# Changing a nanobody against a bacterial GGDEF domain-containing protein

Target sequence: MSSIQPVSPSKAEIDEESRRVRRLRIVVNLSLSIIAQGNLPYAEAQEIAAAARRLAEALFPGKGEVYDLLYRPKFRRLINEVYHLQ

Starting nanobody, numbered sequentially along the chain: QVQLQESGGGLVQAGGSLRLSCAASGQTRRVRFAGWFRQAPGKEREFVALIFGNGDNHYYADSVQGRFTISRDNAETTVYLQMNSLKPEDTAVYYCAALSITNLLEWLGLKYWGQGTQVTVSS

Co-folded model of the target and the binder:
């Protein structure tokens, strides 16, 4: 058996990551609400979705695939619904 | 290129009401969104409310939902925040912001919002 005891993150590191997670959650929820209610042109809805993804990459560098797994289906489903696609 | 002036803050007892105003001037034609943010001592600035779509659409932070109402005047140059059922945890400096679609999500990190207006809610 080979096991490496992980170094526990400090309280400051936990707090900073929690702030970034909360900020991303707020931005995603706000973006979805604007698309749902905003009566935007389709291009502007896509621009908002892209901006939310850019922020996610800035907050969590290298985690774009995780973001896409978690949130891209939500944006795609909402945009298809609002603009009557498919 | 857009100038914003907040007003209407003050001291109020818990359960009371205040109405904040944000007058916008300058190049306001590109402003698609207007909103309020607040910052309590020792805490990060947090989102409070947003208005868009010619004043018919709004979004509120969970902590103020049902107690605060954001609105605009007919000329869309003044944005209001009606704050009812105020609590001590609403104590903060309140900032307004005017945003374009291309800068909406960037406001979280970089924009200076002016001097703000102080709201203090005593228990």
């Amino acid at each position: 058996m080979s096991s490496i005891q992980p170094v526990s993150p400090s309280k400051a590191e936990i707090d900073e990551e929690s702030r970034r997670v909360r900020r991303l959650r707020i931005v995603v929820n706000l973006s979805l609400s604007i698309i749902a209610q905003g009566n935007l042109p389709y291009a502007e809805a896509q621009e908002i979705a892209a901006a939310a993804r850019r922020l996610a990459e800035a907050l969590f560098p290298g985690k774009g695939e995780v973001y896409d797994l978690l949130y891209r289906p939500k944006f795609r489903r909402l945009i298809n619904e609002v603009y009557h696609l498919q | 290129q857009v100038q914003l002036q907040e007003s209407g803050g003050g001291l109020v007892q818990a359960g009371g009401s205040l109405r904040l105003s944000c007058a916008a001037s300058g190049q306001t034609r590109r402003v698609r969104f207007a909103g309020w943010f607040r910052q309590a001592p020792g805490k990060e600035r947090e989102f409070v409310a947003l208005i868009f779509g010619n004043g018919d659409n709004h979004y509120y932070a969970d902590s103020v939902q049902g107690r605060f109402t954001i609105s605009r005047d007919n000329a869309e140059t003044t944005v209001y925040l009606q704050m009812n059922s105020l609590k001590p945890e609403d104590t903060a400096v309140y900032y307004c912001a005017a945003l374009s679609i291309t800068n909406l999500l960037e406001w979280l990190g970089l924009k200076y919002w002016g001097q703000g207006t102080q709201v203090t809610v005593s228990s």

All structures and outcomes here were computed rather than measured, with each effect judged by comparing predicted interfaces.

## R32A

The R32A variant showed poorer predicted binding than the starting design. In the nanobody's CDR1 loop, R32 had formed a salt bridge with target E44. Alanine has neither the charge nor the reach for that pairing, which may be why the variant could not be placed reliably on the target.

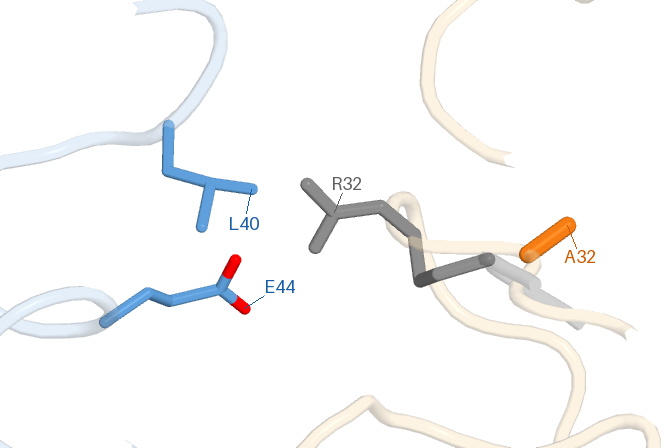
R32A beside target L40 and E44, with the old side chain in gray, the new one in orange and target residues in blue. Throughout, dashed lines are the polar contacts of just the one model drawn; the discussion ignores those that don't recur across predictions.

## T102D/L108F

All told, T102D/L108F was predicted to bind about as well as the starting design, and it was not kept. Both changes sat in CDR3, where position 102 made no lasting target contact as either residue. Binder L108 had rested against target V27, and the larger phenylalanine reached target R23 as well. Binder N57 also gained a hydrogen bond to target Q37, but the added contacts brought no clear benefit.

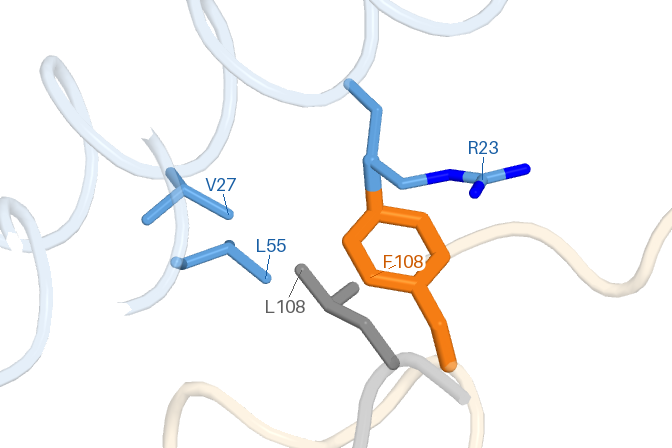
L108F with target R23, V27 and L55.

## T102A/L108D

Changed by T102A/L108D, the nanobody was expected to bind more strongly, and this became the best design so far. Position 102 still had no steady partner, while D108 gave up leucine's contact with target V27 and only grazed target R23. Elsewhere, hydrogen bonds appeared from binder N57 to target Q37 and from the backbone of binder L105 to target R23.

A small polar residue at 108 may have let CDR3 settle better beside the arginine, though neither change was tested alone. Both were carried forward.

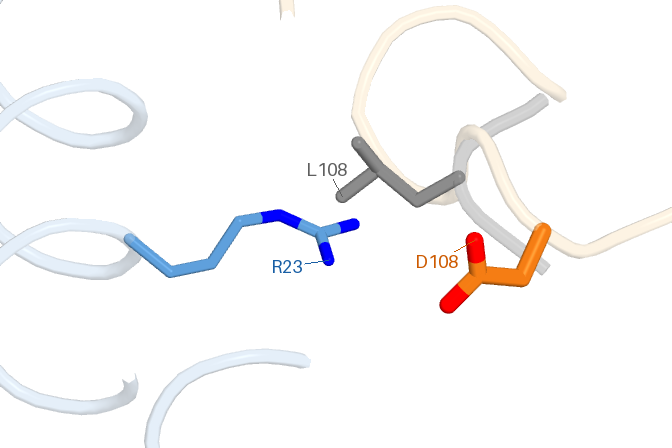
L108D near target R23, with the old binder laid onto the new pose.

## R32H/Y59L

Once R32H/Y59L was introduced, the modelled nanobody bound far more loosely than the best design so far and had no dependable position on the target. Histidine, shorter and mostly neutral, is a poor substitute in the salt bridge to target E44. In CDR2, leucine replaced a tyrosine ring that had lain against target N29, L30 and S33. Either loss could have been responsible.

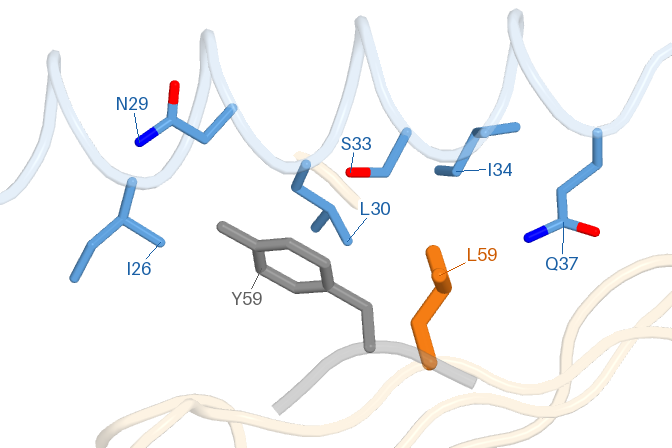
Y59L with target I26, N29, L30, S33, I34 and Q37.

## D108S

Binding was computed for D108S, which neither helped nor hurt appreciably. Serine brushed target R23 just as aspartate had, suggesting that a negative charge was not essential at this CDR3 position. The best design so far kept D108.

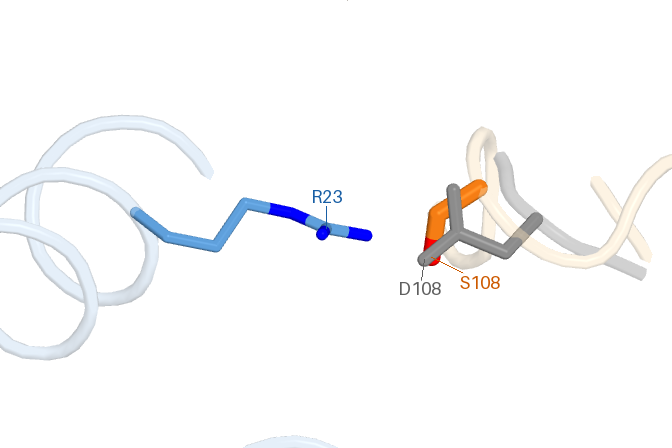
D108S beside target R23.

## R32H/L50Y

The R32H/L50Y variant showed much poorer predicted binding, and its placement became uncertain. It again removed the arginine paired with target E44. It also put a bulkier, hydroxyl-bearing ring in CDR2, where L50 had nestled against target L30. Crowding there may have added to the loss of charge, but the two effects could not be separated.

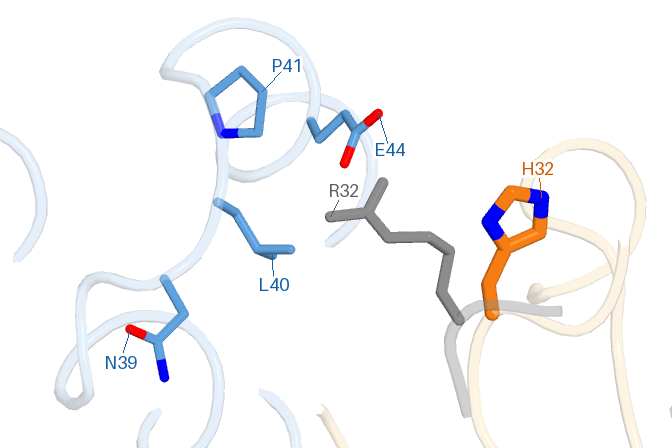
R32H with target N39, L40, P41 and E44, with the variant laid onto the earlier design's pose.

## N57K/L105G

Overall, N57K/L105G was predicted to bind far more weakly, with no convincing bound arrangement. In CDR2, N57 had hydrogen-bonded to target Q37 and N39, a role that long, charged lysine would struggle to copy. In CDR3, L105 had covered target V27, A51 and A52 while its backbone bonded to target R23. Glycine offers that hydrophobic patch no side chain and makes a loop floppier, so both changes were plausible causes.

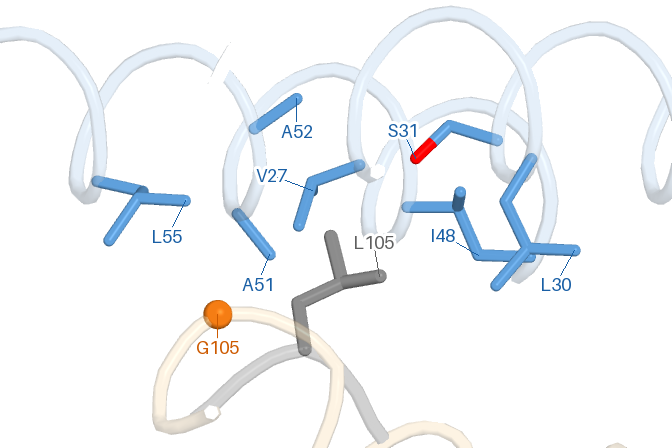
L105G with target residues including V27, A51 and A52.

## F52M/I101N

With F52M/I101N, the nanobody was expected to bind much less strongly, and no trustworthy pose emerged. The ring of F52 in CDR2 had leaned on target I34 and Q37, while I101 in CDR3 had met target E47 and I48. Trading a flat ring for a flexible chain, or a hydrophobic residue for a polar amide, could have weakened that packing.

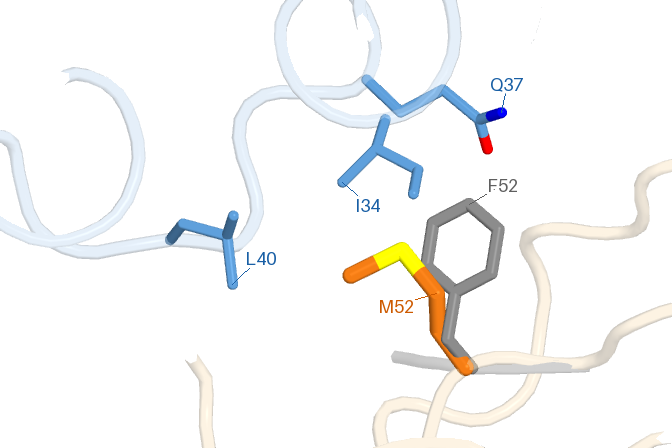
F52M with target I34, Q37 and L40, overlaid on the earlier design's pose.

## G53H/L104G

With G53H/L104G in place, predicted binding was far looser and the docking unreliable. G53 in CDR2 had only skimmed target N39, and histidine may have been too large for that spot. The other change stripped CDR3 of a leucine that had touched target I34. This design could not distinguish the cost of added bulk from that of lost packing.

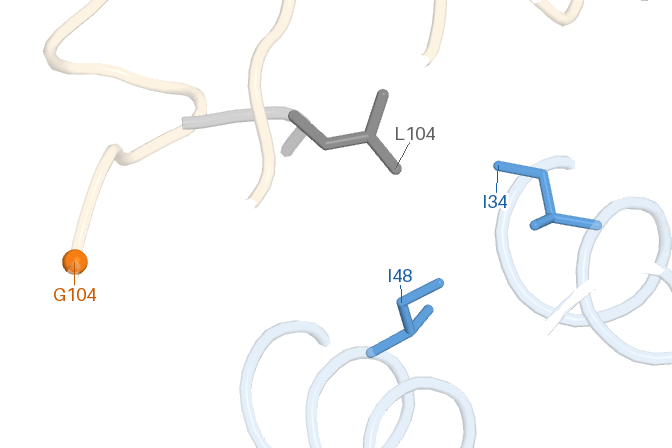
L104G with target I34 and I48, overlaid on the earlier design's pose.

## W107R

Binding was modelled for W107R, which hurt it badly and left the nanobody's position unresolved. The CDR3 tryptophan had lain against target R23, and a broad aromatic face is a good partner for arginine. The change removed that face and probably brought like charges together.

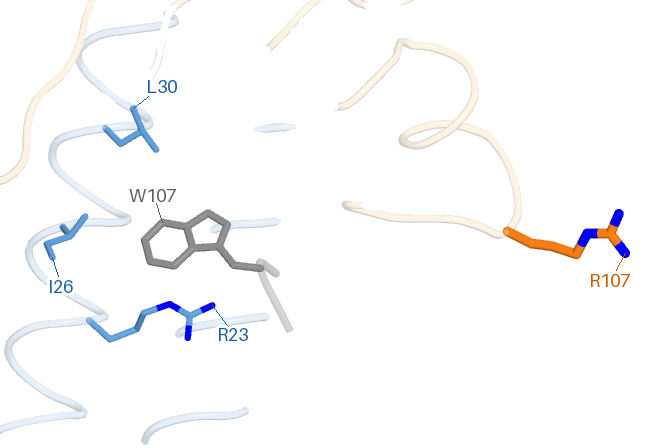
W107R with target R23, I26 and L30, overlaid on the earlier design's pose.

## R32W/I101Y

The R32W/I101Y variant showed far poorer computed binding, without a well-defined complex. Tryptophan could not replace the salt bridge to target E44, and tyrosine may have been too big for isoleucine's place against target E47 and I48. Every design lacking binder R32 had fared worse, although only R32A isolated that position.

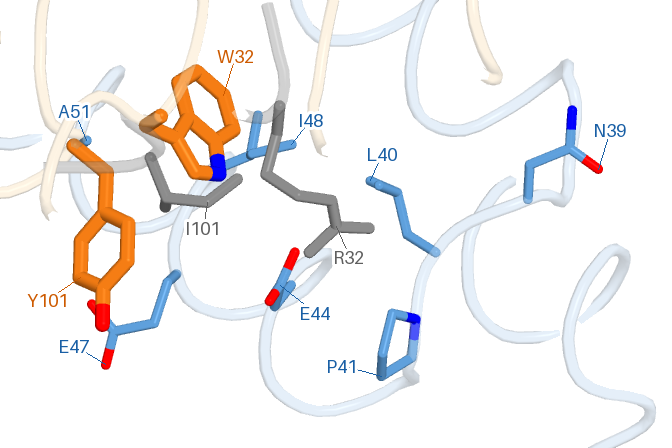
I101Y and R32W with target residues including L40, E44, E47 and I48.

## L104Q

All told, L104Q was predicted to bind much more weakly, and its pose was uncertain. Glutamine is roughly the size of leucine but would present a polar amide to target I34. As a single change, it suggested that this CDR3 position needed a hydrophobic side chain.

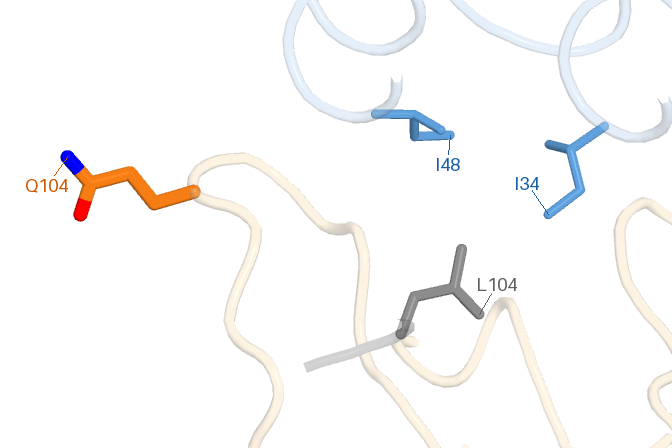
L104Q with target I34 and I48, overlaid on the earlier design's pose.

## F33V

Changed by F33V, the nanobody was expected to bind far less strongly and could not be docked with confidence. F33 in CDR1 had also pressed against target I34. Valine is hydrophobic too, but much smaller, and probably could not fill the space left by the ring.

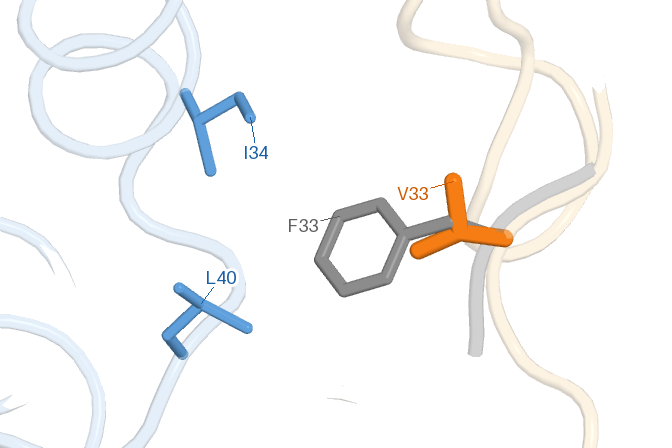
F33V with target I34 and L40, overlaid on the earlier design's pose.

## L104M

Once L104M was made, the modelled nanobody bound more loosely, though the drop was smaller than with glutamine. Methionine lost leucine's contact with target I34 and made only glancing contact with target I48. Hydrophobic character alone was apparently not enough here, and shape seemed to matter too.

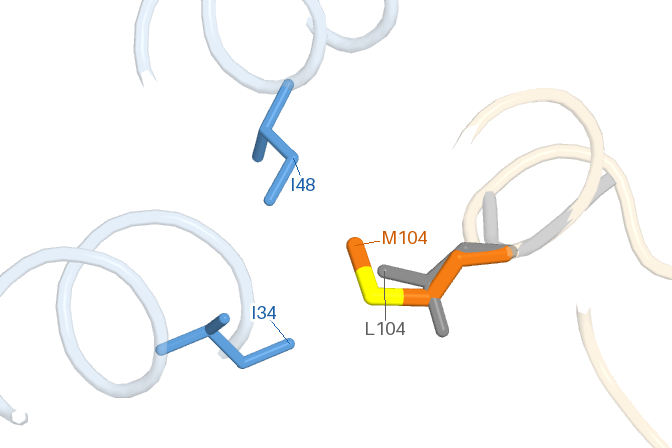
L104M with target I34 and I48.

## F33I

Binding was computed for F33I, which hurt it severely and gave no reliable placement. Isoleucine is a carbon larger than valine, yet it also failed to stand in for phenylalanine against target I34. Together, the two changes pointed to a need for the ring's reach or flat surface.

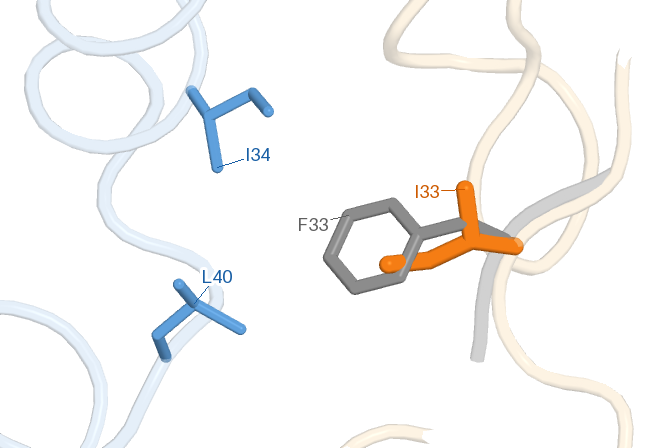
F33I with target I34 and L40, overlaid on the earlier design's pose.

## N57Q

The N57Q variant showed poorer predicted binding, and its bound position was in doubt. Glutamine keeps asparagine's amide but holds it one carbon farther out. That extra length may have spoiled the geometry of the hydrogen bonds from CDR2 to target Q37 and N39.

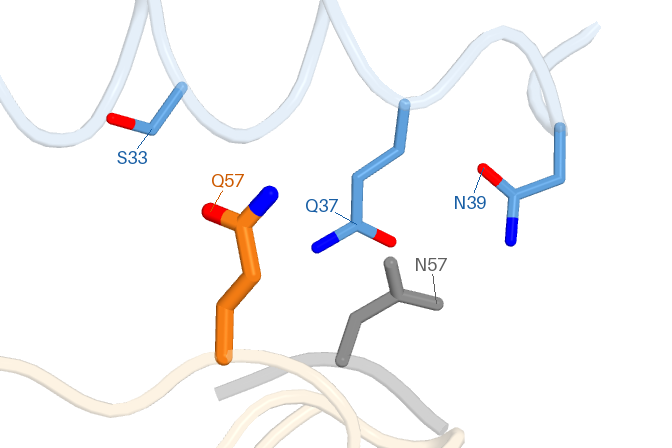
N57Q with target S33, Q37 and N39.

## L104I

Overall, L104I was predicted to bind far more strongly, and it became the best design so far. Where leucine had engaged target I34, isoleucine fitted against both I34 and I48. Other contacts shifted too: binder F52 reached target G38, binder I101 reached target L40, and binder L105 exchanged target V27 for L30.

Isoleucine has the same atoms as leucine but branches closer to the backbone. That shape probably suited the space between the target's two isoleucines better than leucine, flexible methionine or polar glutamine did.

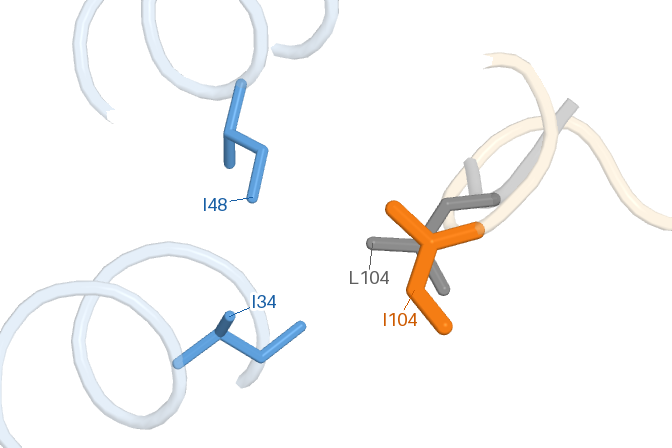
L104I with target I34 and I48.

## G53L/W107Q

With G53L/W107Q added, the nanobody was expected to bind much less strongly than the best design so far, and it lacked a credible pose. Binder G53 had no stable target contact by then, so any cost of leucine may have come from crowding or strain in CDR2. Glutamine at 107 removed the aromatic surface against target R23. That loss fitted the W107R result, but its share here was unknown.

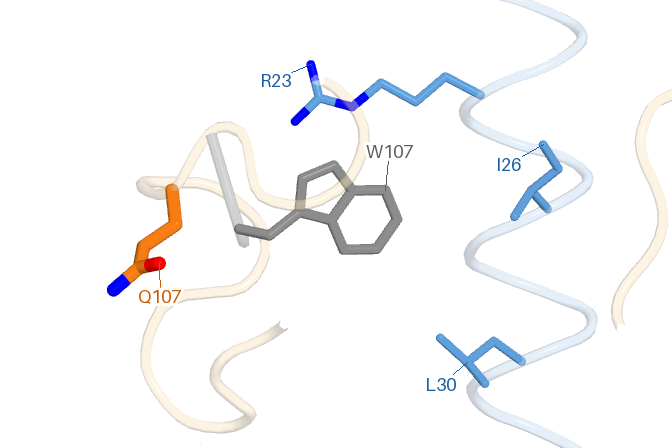
W107Q with target R23, I26 and L30.

## The final design: T102A/L104I/L108D

The best design overall was: QVQLQESGGGLVQAGGSLRLSCAASGQTRRVRFAGWFRQAPGKEREFVALIFGNGDNHYYADSVQGRFTISRDNAETTVYLQMNSLKPEDTAVYYCAALSIANILEWDGLKYWGQGTQVTVSS

It was predicted to bind far better than the starting nanobody, and its interface was modelled with confidence.

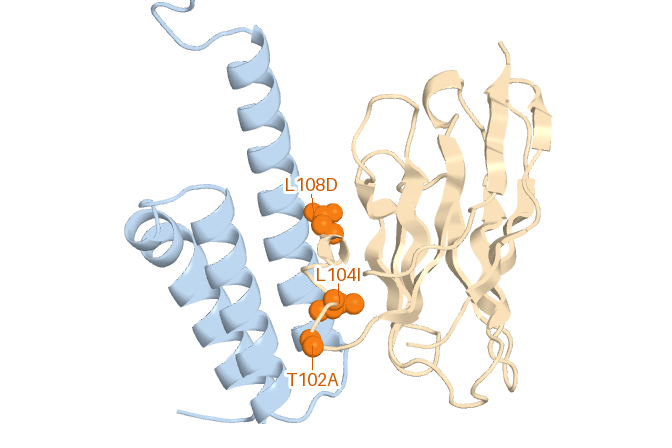
The whole final complex, with the target in pale blue, the binder in pale orange and the T102A/L104I/L108D side chains as orange spheres.

## What this target wants from a binder

The predictions favored closely fitted hydrophobic side chains over the target's helices, especially around I34 and I48. Binder F33, L50, F52 and I104 gathered around target I34, binder I101 and I104 met target I48, and binder L105 covered target L30, A51 and A52. The clearest preferences were isoleucine at 104 and phenylalanine over smaller branched residues at 33. Support for keeping binder L50, F52, Y59, I101 and L105 came only from their contacts and from paired changes.

Around that core, the predictions favored arginine at 32 for target E44, a short amide at 57 beside target Q37, and tryptophan at 107 against target R23. Aspartate at 108 formed a salt bridge with target R23 in the final model, although serine had done about as well earlier. That model also paired binder D62 with target R25 and binder E106 with target R54, and placed binder E44 near the like-charged target E16, but none of these was tested.

On these predictions, the changes to avoid are removing the binder's positive charge at 32, shrinking the ring at 33, lengthening the side chain at 57, placing a polar or flexible residue at 104, and facing target R23 with a positive charge at 107.